Reshaping a minibinder against a polyketide cyclase family protein

The binder covers a largely nonpolar surface on the target, an Actinomycetes protein of the polyketide cyclase / dehydrase and lipid transport family. One face of a target helix and several neighboring loops supply leucine, isoleucine, methionine and proline side chains, and the 67-residue binder lays two helices across them. All structures and outcomes here are computed predictions of that interface, and none is measured.

Target sequence: MATATGTIELASSAPDVWRAATDFGRFPEWLAIHRKWVGDHPVGPVVGESCQQEVVLLGPPATITWTVATVVPDTALELTGRGPSGIRARFSCSVASVGAITELTLELEFTGGPLTGPIDVMIEKSAKSQLEASLEKFRAMVS

Starting binder: SRRRRELESDRRLLRGMLSEVQRRLARVENAPDRNSRKGKAMKAFYRQVIEAVKAKLAEVEAQLAAL

Predicted structure:
């Protein structure tokens, strides 16, 4: 299992951060792993809805079929997904007010398929690097 | 047919991973800091990943040959 988490502090309000982070049409502006939506992109986060995303993590693009598993407005989004070769994925976005600031936390998780041993470690390192880059772009986007 | 398509998908994924890690290893091998502690550790790690990917790829290729 490869797991990566990134957190950033923002001056924007939690509702504004939530709205920006869950606007799937804006993923190309900030989410470094995002290559494109395959077909229609989601209008908004609705539990049970599905979409297909091409992502680039290590090597060529791979398509993940995501399903919205959890939505807590202004607070949390969880997507669960299936990739090629039996790979399962999870993406989560959590927003919290901490005093006068907002914390945005992103988490990526990949398991299954050929992802074992050193391959898992490589994927985890790449995911962490890309989450950190994405969060810096997100800060710029909402500033 | 379904099994063949799944194995062919696995092979494509693994080949792409192999190419990417090989490119990263080559970049480190040609970097000015290639012999630093960090450079040596990165080379060793990338070689370890390459061997793991090659082993998985060989497994997939053997299964395809058996179909």
């Amino acid at each position: 299992m490869a797991t990566a988490t990134g957190t950033i502090e923002l001056a924007s309000s939690a509702p504004d951060v939530w709205r920006a982070a869950t606007d799937f049409g804006r993923f190309p502006e900030w989410l470094a792993i995002h290559r494109k939506w395959v077909g229609d992109h989601p209008v908004g986060p609705v539990v049970g809805e599905s979409c297909q995303q091409e992502v680039v993590l290590l090597g060529p693009p791979a398509t993940i079929t995501w399903t919205v598993a959890t939505v807590v407005p202004d607070t949390a989004l969880e997507l669960t997904g299936r990739g090629p070769s039996g790979i399962r994925a999870r993406f989560s976005c959590s927003v919290a007010s901490v005093g006068a600031i907002t914390e945005l936390t992103l988490e990526l998780e990949f398991t299954g398929g050929p992802l074992t041993g050193p391959i898992d470690v490589m994927i985890e390192k790449s995911a962490k690097s890309q989450l950190e880059a994405s969060l810096e772009k997100f800060r710029a986007m909402v500033s | 047919s379904r099994r063949r398509r799944e194995l062919e998908s696995d092979r494509r994924l693994l080949r792409g991973m192999l190419s990417e890690v090989q490119r990263r290893l080559a970049r480190v091998e040609n970097a000015p800091d290639r012999n630093s502690r960090k450079g040596k550790a990165m080379k060793a790690f990338y070689r370890q990943v390459i061997e793991a990917v090659k082993a998985k790829l060989a497994e997939v290729e053997a299964q395809l040959a058996a179909l």

Each design is made from, and compared with, the best one so far, called the working design.

1. In the binder's first helix, L13 touches target P114 and E20 touches target L58 and G59. In its second helix, V49 meets target P118 and M122. Is predicted binding tighter or looser after L13F + E20H + V49F? Tighter, and this becomes the working design. F13 adds target P84, S85 and I87, H20 hydrogen-bonds to the target's G59 backbone, and F49 spans target L58, I119 and M122. The pose shifts, and binder R24 gains a hydrogen bond to the target's L57 backbone. The larger rings may fill nonpolar space better, though no single replacement can take the credit.

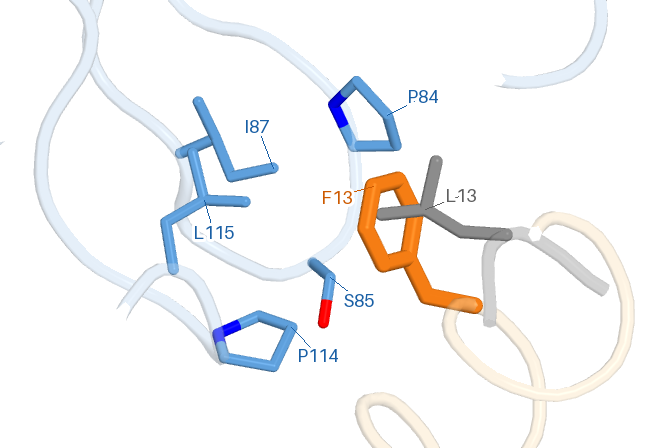
L13F beside target P84, S85, I87 and P114, with the old side chain in gray, the new one in orange and target residues in blue. Only one of the repeated predictions is pictured each time, with dashes for its possible hydrogen bonds; only those that persist from model to model count as bonds in the text.

2. Binder R24 now bonds to the target's L57 backbone, and F49 lies against target L58, I119 and M122. Is modelled binding preserved, improved or reduced following R24M + F49H? Greatly reduced, with no reliable placement of the binder. Methionine cannot make arginine's hydrogen bond, and histidine brings polarity to a greasy patch. Either could be responsible.

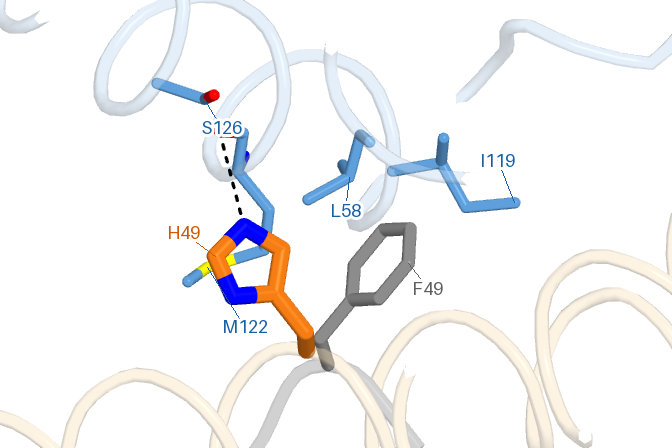
F49H with target L58, I119, M122 and S126.

3. Binder D10, early in the first helix, hydrogen-bonds to target S85 and touches P114. Is predicted binding worse or better with D10H? Better, and the replacement carries forward. H10 rests against target G113 and P114, while the backbone of binder S9 takes over the bond to S85. A mostly neutral ring probably suits this glycine-proline stretch better than a carboxylate does.

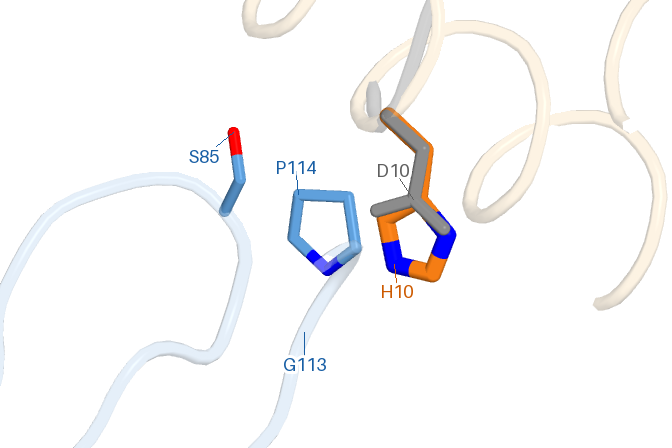
D10H with target S85, G113 and P114.

4. Binder L14 contacts target P114, and K56, on the second helix, reaches target T116 and I119. Might the L14A + K56A variant be expected to bind more poorly? Yes, much poorer binding is expected. A14 only grazes target L115, and A56 only grazes P114 and L115. Shortening both side chains likely leaves this loop poorly covered, though their shares of the loss are unknown.

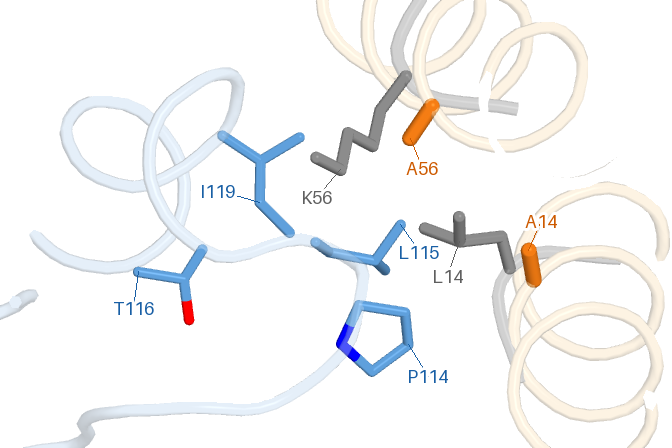
K56A and L14A with target P114, L115, T116 and I119.

5. Binder F45, in the second helix, lies across target L58, M122 and K125. Tighter or looser predicted binding after F45R? Far looser. R45 keeps only K125, placing one positive charge close to another. Repulsion and the lost nonpolar contacts probably both contribute.

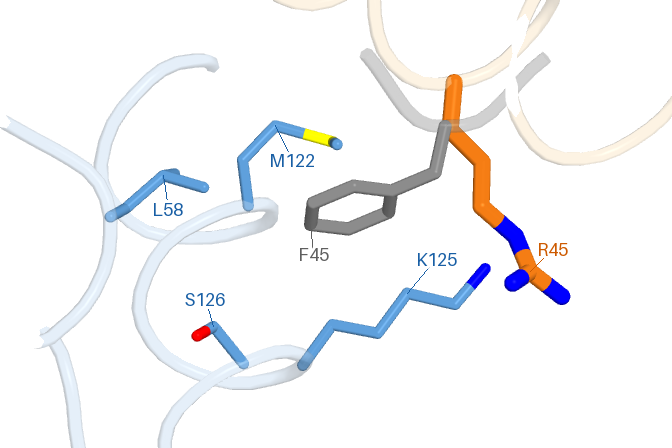
F45R with target L58, M122, K125 and S126.

6. Binder L14 sits against target P114, while M17, a turn further along, brushes target G59 and P60. Is binding predicted to be preserved, improved or reduced following L14F + M17N? Reduced. F14 adds target I119 and N17 remains a marginal contact, but binder F13, A52 and K56 lose target P84, P118 and T116, respectively. The ring may displace its neighbors, although the polar asparagine could also be at fault.

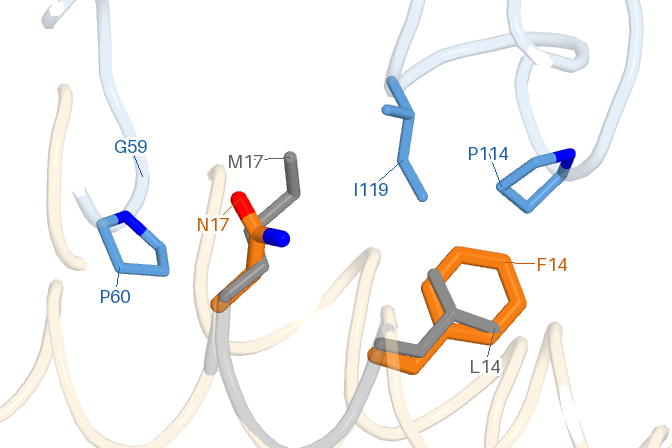
L14F and M17N with target G59, P60, P114 and I119.

7. Binder Q48, in the second helix, touches target M122. Is modelled binding worse or better with Q48L? Neither; it is about the same, and the working design keeps Q48. L48 makes only glancing contact with M122, which suggests an edge position where extra hydrophobicity earns little.

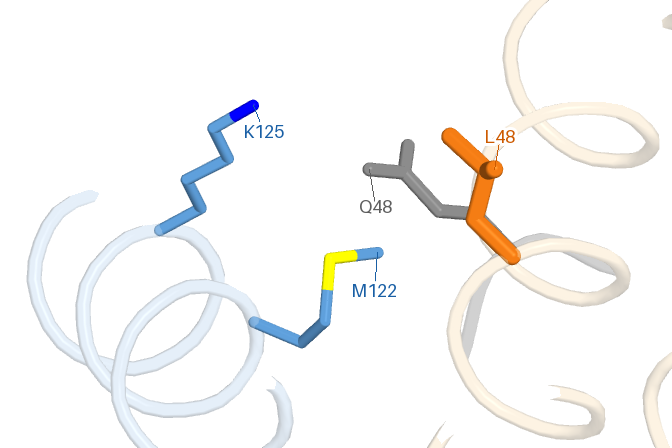
Q48L with target M122 and K125.

8. Binder H10 covers target G113 and P114, F13 meets target P84, S85, I87 and P114, and F49 touches target L58 and M122. Might H10I + F13D + F49Y be expected to weaken binding? Yes, and by a large margin. I10 keeps histidine's partners, Y49 adds a hydrogen bond to the target's L58 backbone, and D13 retains only a hydrogen bond to target S85. Trading a ring's broad contact for a charge at 13 is a plausible cause, but it is not isolated. New hydrogen bonds alone do not ensure a better design.

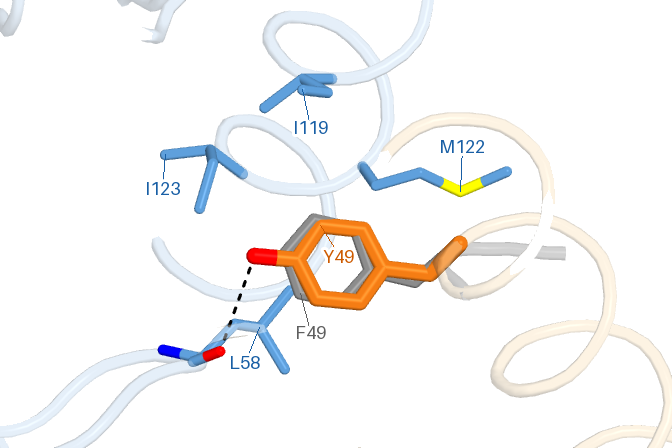
F49Y with target L58, I119, M122 and I123.

9. Binder L14 leans on the ring of target P114. Is the prediction tighter or looser binding after L14R? Much looser, and the model cannot dock the binder with confidence. A long, charged side chain probably fits badly in the nonpolar space beside this proline.

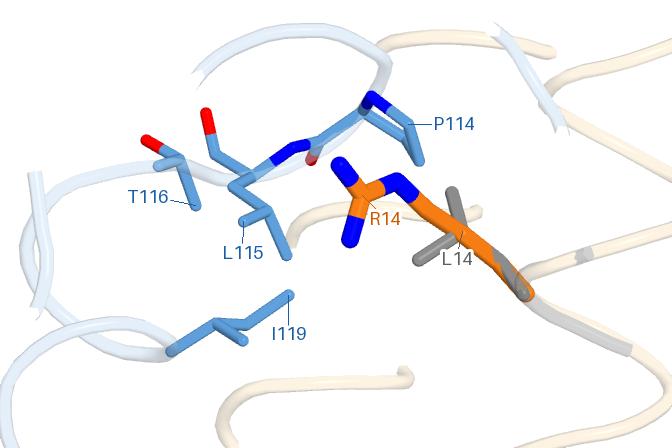
L14R overlaid on the working design's pose, with target P114, L115, T116 and I119.

10. Binder H20 touches target G59 and P60 and bonds to the G59 backbone, while V21 skims target L58. Is predicted binding preserved, improved or reduced following H20E + V21T? Improved, making this the working design. E20, the starting residue, keeps both contacts without the hydrogen bond, and T21 has no consistent partner. Binder R24 now bonds to the target's G59 backbone, M17 gains target L58, and F49 regains target I119, lost in design 3. The benefit may come from these neighbors settling more closely, and cannot be assigned to either replacement.

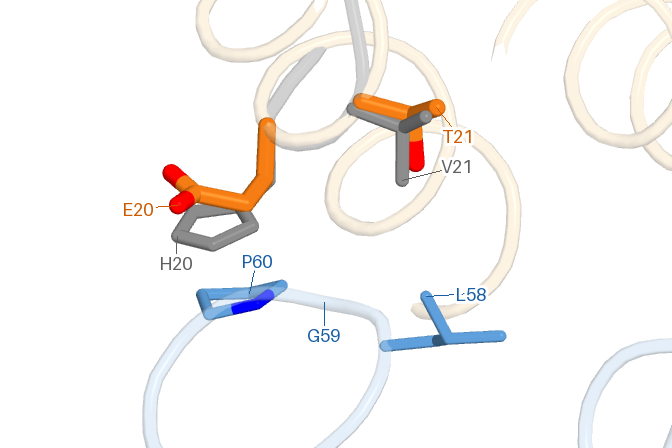
H20E and V21T with target L58, G59 and P60.

11. In the new working design, binder L14 still contacts target P114. Is computed binding worse or better with L14Y? Worse. Y14 hydrogen-bonds to the target's P114 backbone and reaches I119, but binder F13 loses target P84 and K56 loses target P114. The echo of design 6 suggests that an aromatic ring here crowds the surrounding contacts.

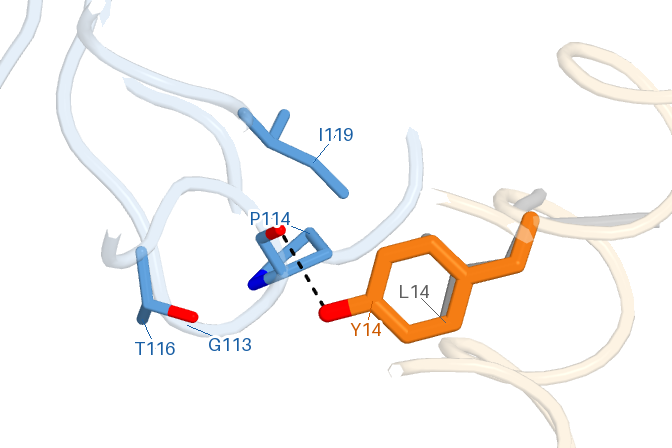
L14Y with target G113, P114, T116 and I119.

12. Binder F13 nestles among target P84, S85, I87 and P114. Might the F13M variant be expected to bind more poorly? No; binding should be similar, and F13 stays. M13 keeps all those partners except P84, while binder M17 loses target L58. A flexible nonpolar chain seems to serve about as well as a ring.

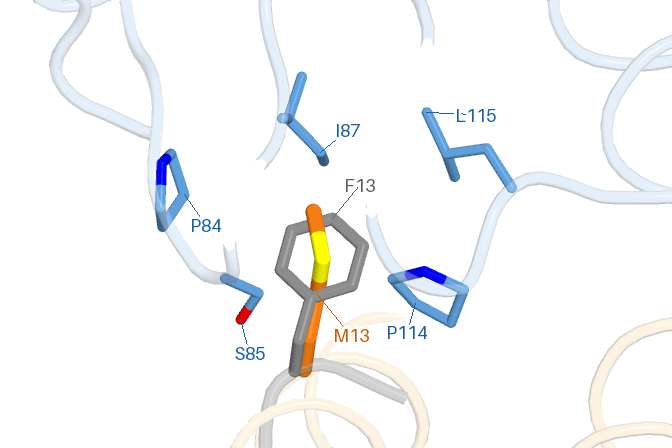
F13M with target P84, S85, I87, P114 and L115.

13. Binder F49 bridges target L58, I119 and M122, and A52, a turn away, touches target P118. Tighter or looser modelled binding after F49Q + A52S? Far looser, with no dependable bound arrangement. Both replacements put polar groups against nonpolar surface, where they would probably shed water without finding hydrogen-bond partners.

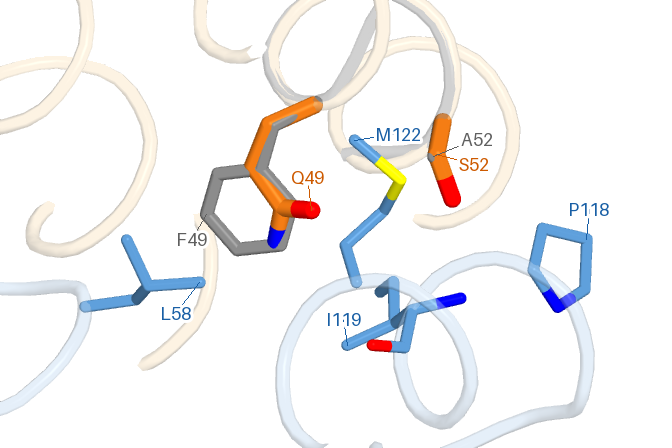
F49Q and A52S overlaid on the working design's pose, with target L58, P118, I119 and M122.

14. Along the binder's second helix, F45 meets target L58, M122 and K125, Q48 meets M122, and A52 meets P118. Is expected binding preserved, improved or reduced following F45R + Q48R + A52L? Sharply reduced. Both arginines merely brush target M122, L52 keeps P118, and binder F49 and V53 lose target I119. F45R is damaging alone in design 5, so it may explain much of this result.

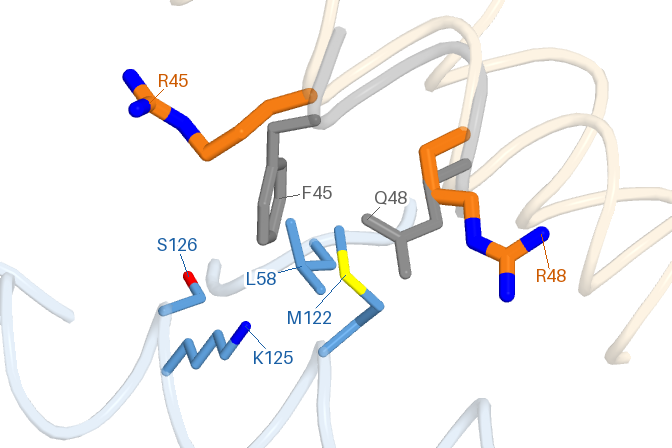
F45R and Q48R with target L58, M122, K125 and S126.

15. Binder L14 rests against target P114, and G16, in the same helix, lies just within reach of target P60. Is predicted binding worse or better with L14E + G16W? Much worse, and the binder's position becomes uncertain. A charge at 14 may be unwelcome, as arginine is in design 9, but the bulky tryptophan could also obstruct the target's P60 loop.

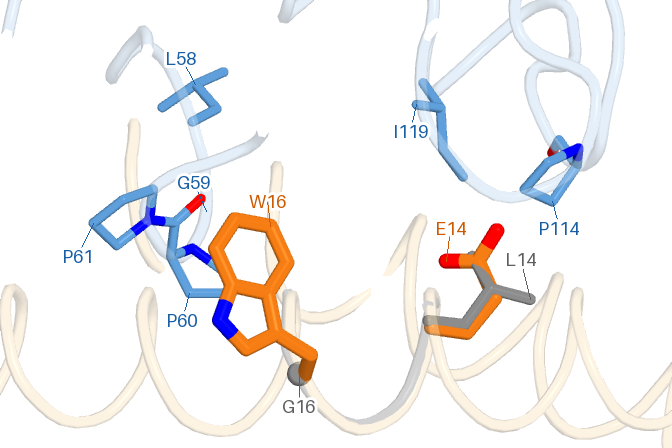
G16W and L14E overlaid on the working design's pose, with target L58, G59, P60 and P114.

16. Binder F45, Q48 and F49 all contact target M122, and both rings also touch target L58. Might F45N + Q48V + F49E be expected to give poorer binding? Yes, far poorer; no trustworthy complex emerges. Exchanging both rings for an amide and an acid likely strips away this patch's nonpolar cover, which valine at the edge cannot restore.

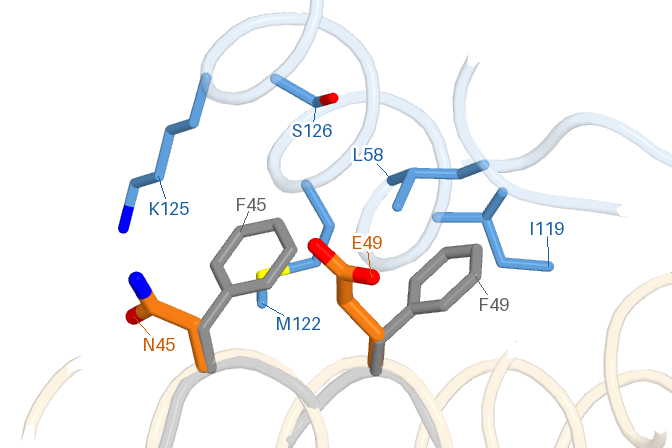
F49E and F45N overlaid on the working design's pose, with target L58, I119, M122 and K125.

17. Binder F13 touches target P84, S85, I87 and P114. Is predicted binding tighter or looser after F13L, a return to the starting residue? Neither, really, so F13 remains. L13 keeps target S85 and P114, and binder M17 loses target L58. The ring's extra contacts seem dispensable. With position 20 also restored, this points indirectly to V49F as the main gain in design 1.

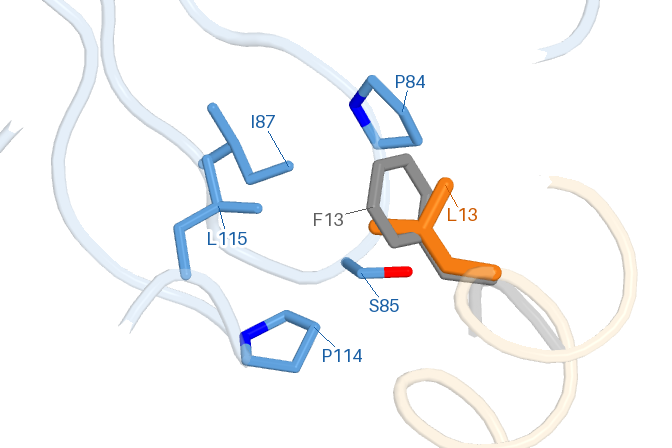
F13L with target P84, S85, I87, P114 and L115.

18. Binder Q48 touches target M122, beside F49 on target L58, I119 and M122. Is modelled binding preserved, improved or reduced following Q48N + F49D? Greatly reduced. N48 has no lasting contact, while D49 keeps M122 and forms a salt bridge with target K125. Binder F45 loses target L58 and M122, and R24 loses its bond to the target's L57 backbone. The salt bridge apparently cannot make up for the disrupted packing.

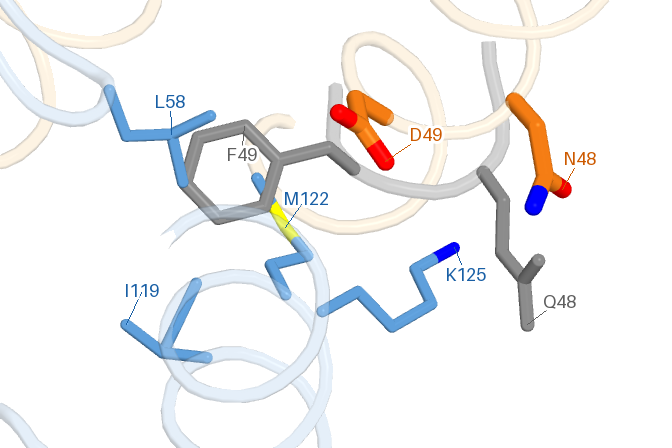
F49D and Q48N with target L58, I119, M122 and K125.

The best overall is design 10, which differs from the start by D10H + L13F + V21T + V49F. Its interface is modelled with confidence, and it is predicted to bind far better than the starting binder.

Final binder: SRRRRELESHRRFLRGMLSETQRRLARVENAPDRNSRKGKAMKAFYRQFIEAVKAKLAEVEAQLAAL

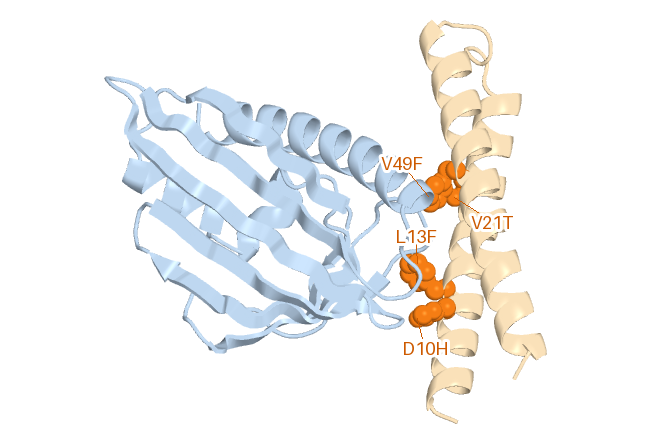
The whole final complex, with the target in pale blue, the binder in pale orange and the side chains that differ from the start as orange spheres.

Against this target, the predictions favor nonpolar cover of two patches. At target L58, I119 and M122, they favor phenylalanine at binder positions 45 and 49. Arginine at 45, near target K125, is very costly, and every design with a more polar residue at 49 fares much worse, though always alongside other replacements. Binder 48, at the edge, accepts glutamine or leucine.

Around target P114, the predictions favor leucine at binder 14 over every larger, smaller or charged residue tried, histidine over aspartate at 10, and a sizable nonpolar side chain at 13, where phenylalanine, methionine and leucine perform alike. Binder R24 bonding to the target's L57 and G59 backbone, S9 bonding to target S85, and A52, V53 and K56 lining the target's P114 to I119 stretch complete the modelled interface, though none is tested alone. Above all, the predictions argue against placing charge on either nonpolar patch, or giving up a close nonpolar fit for a new hydrogen bond or salt bridge.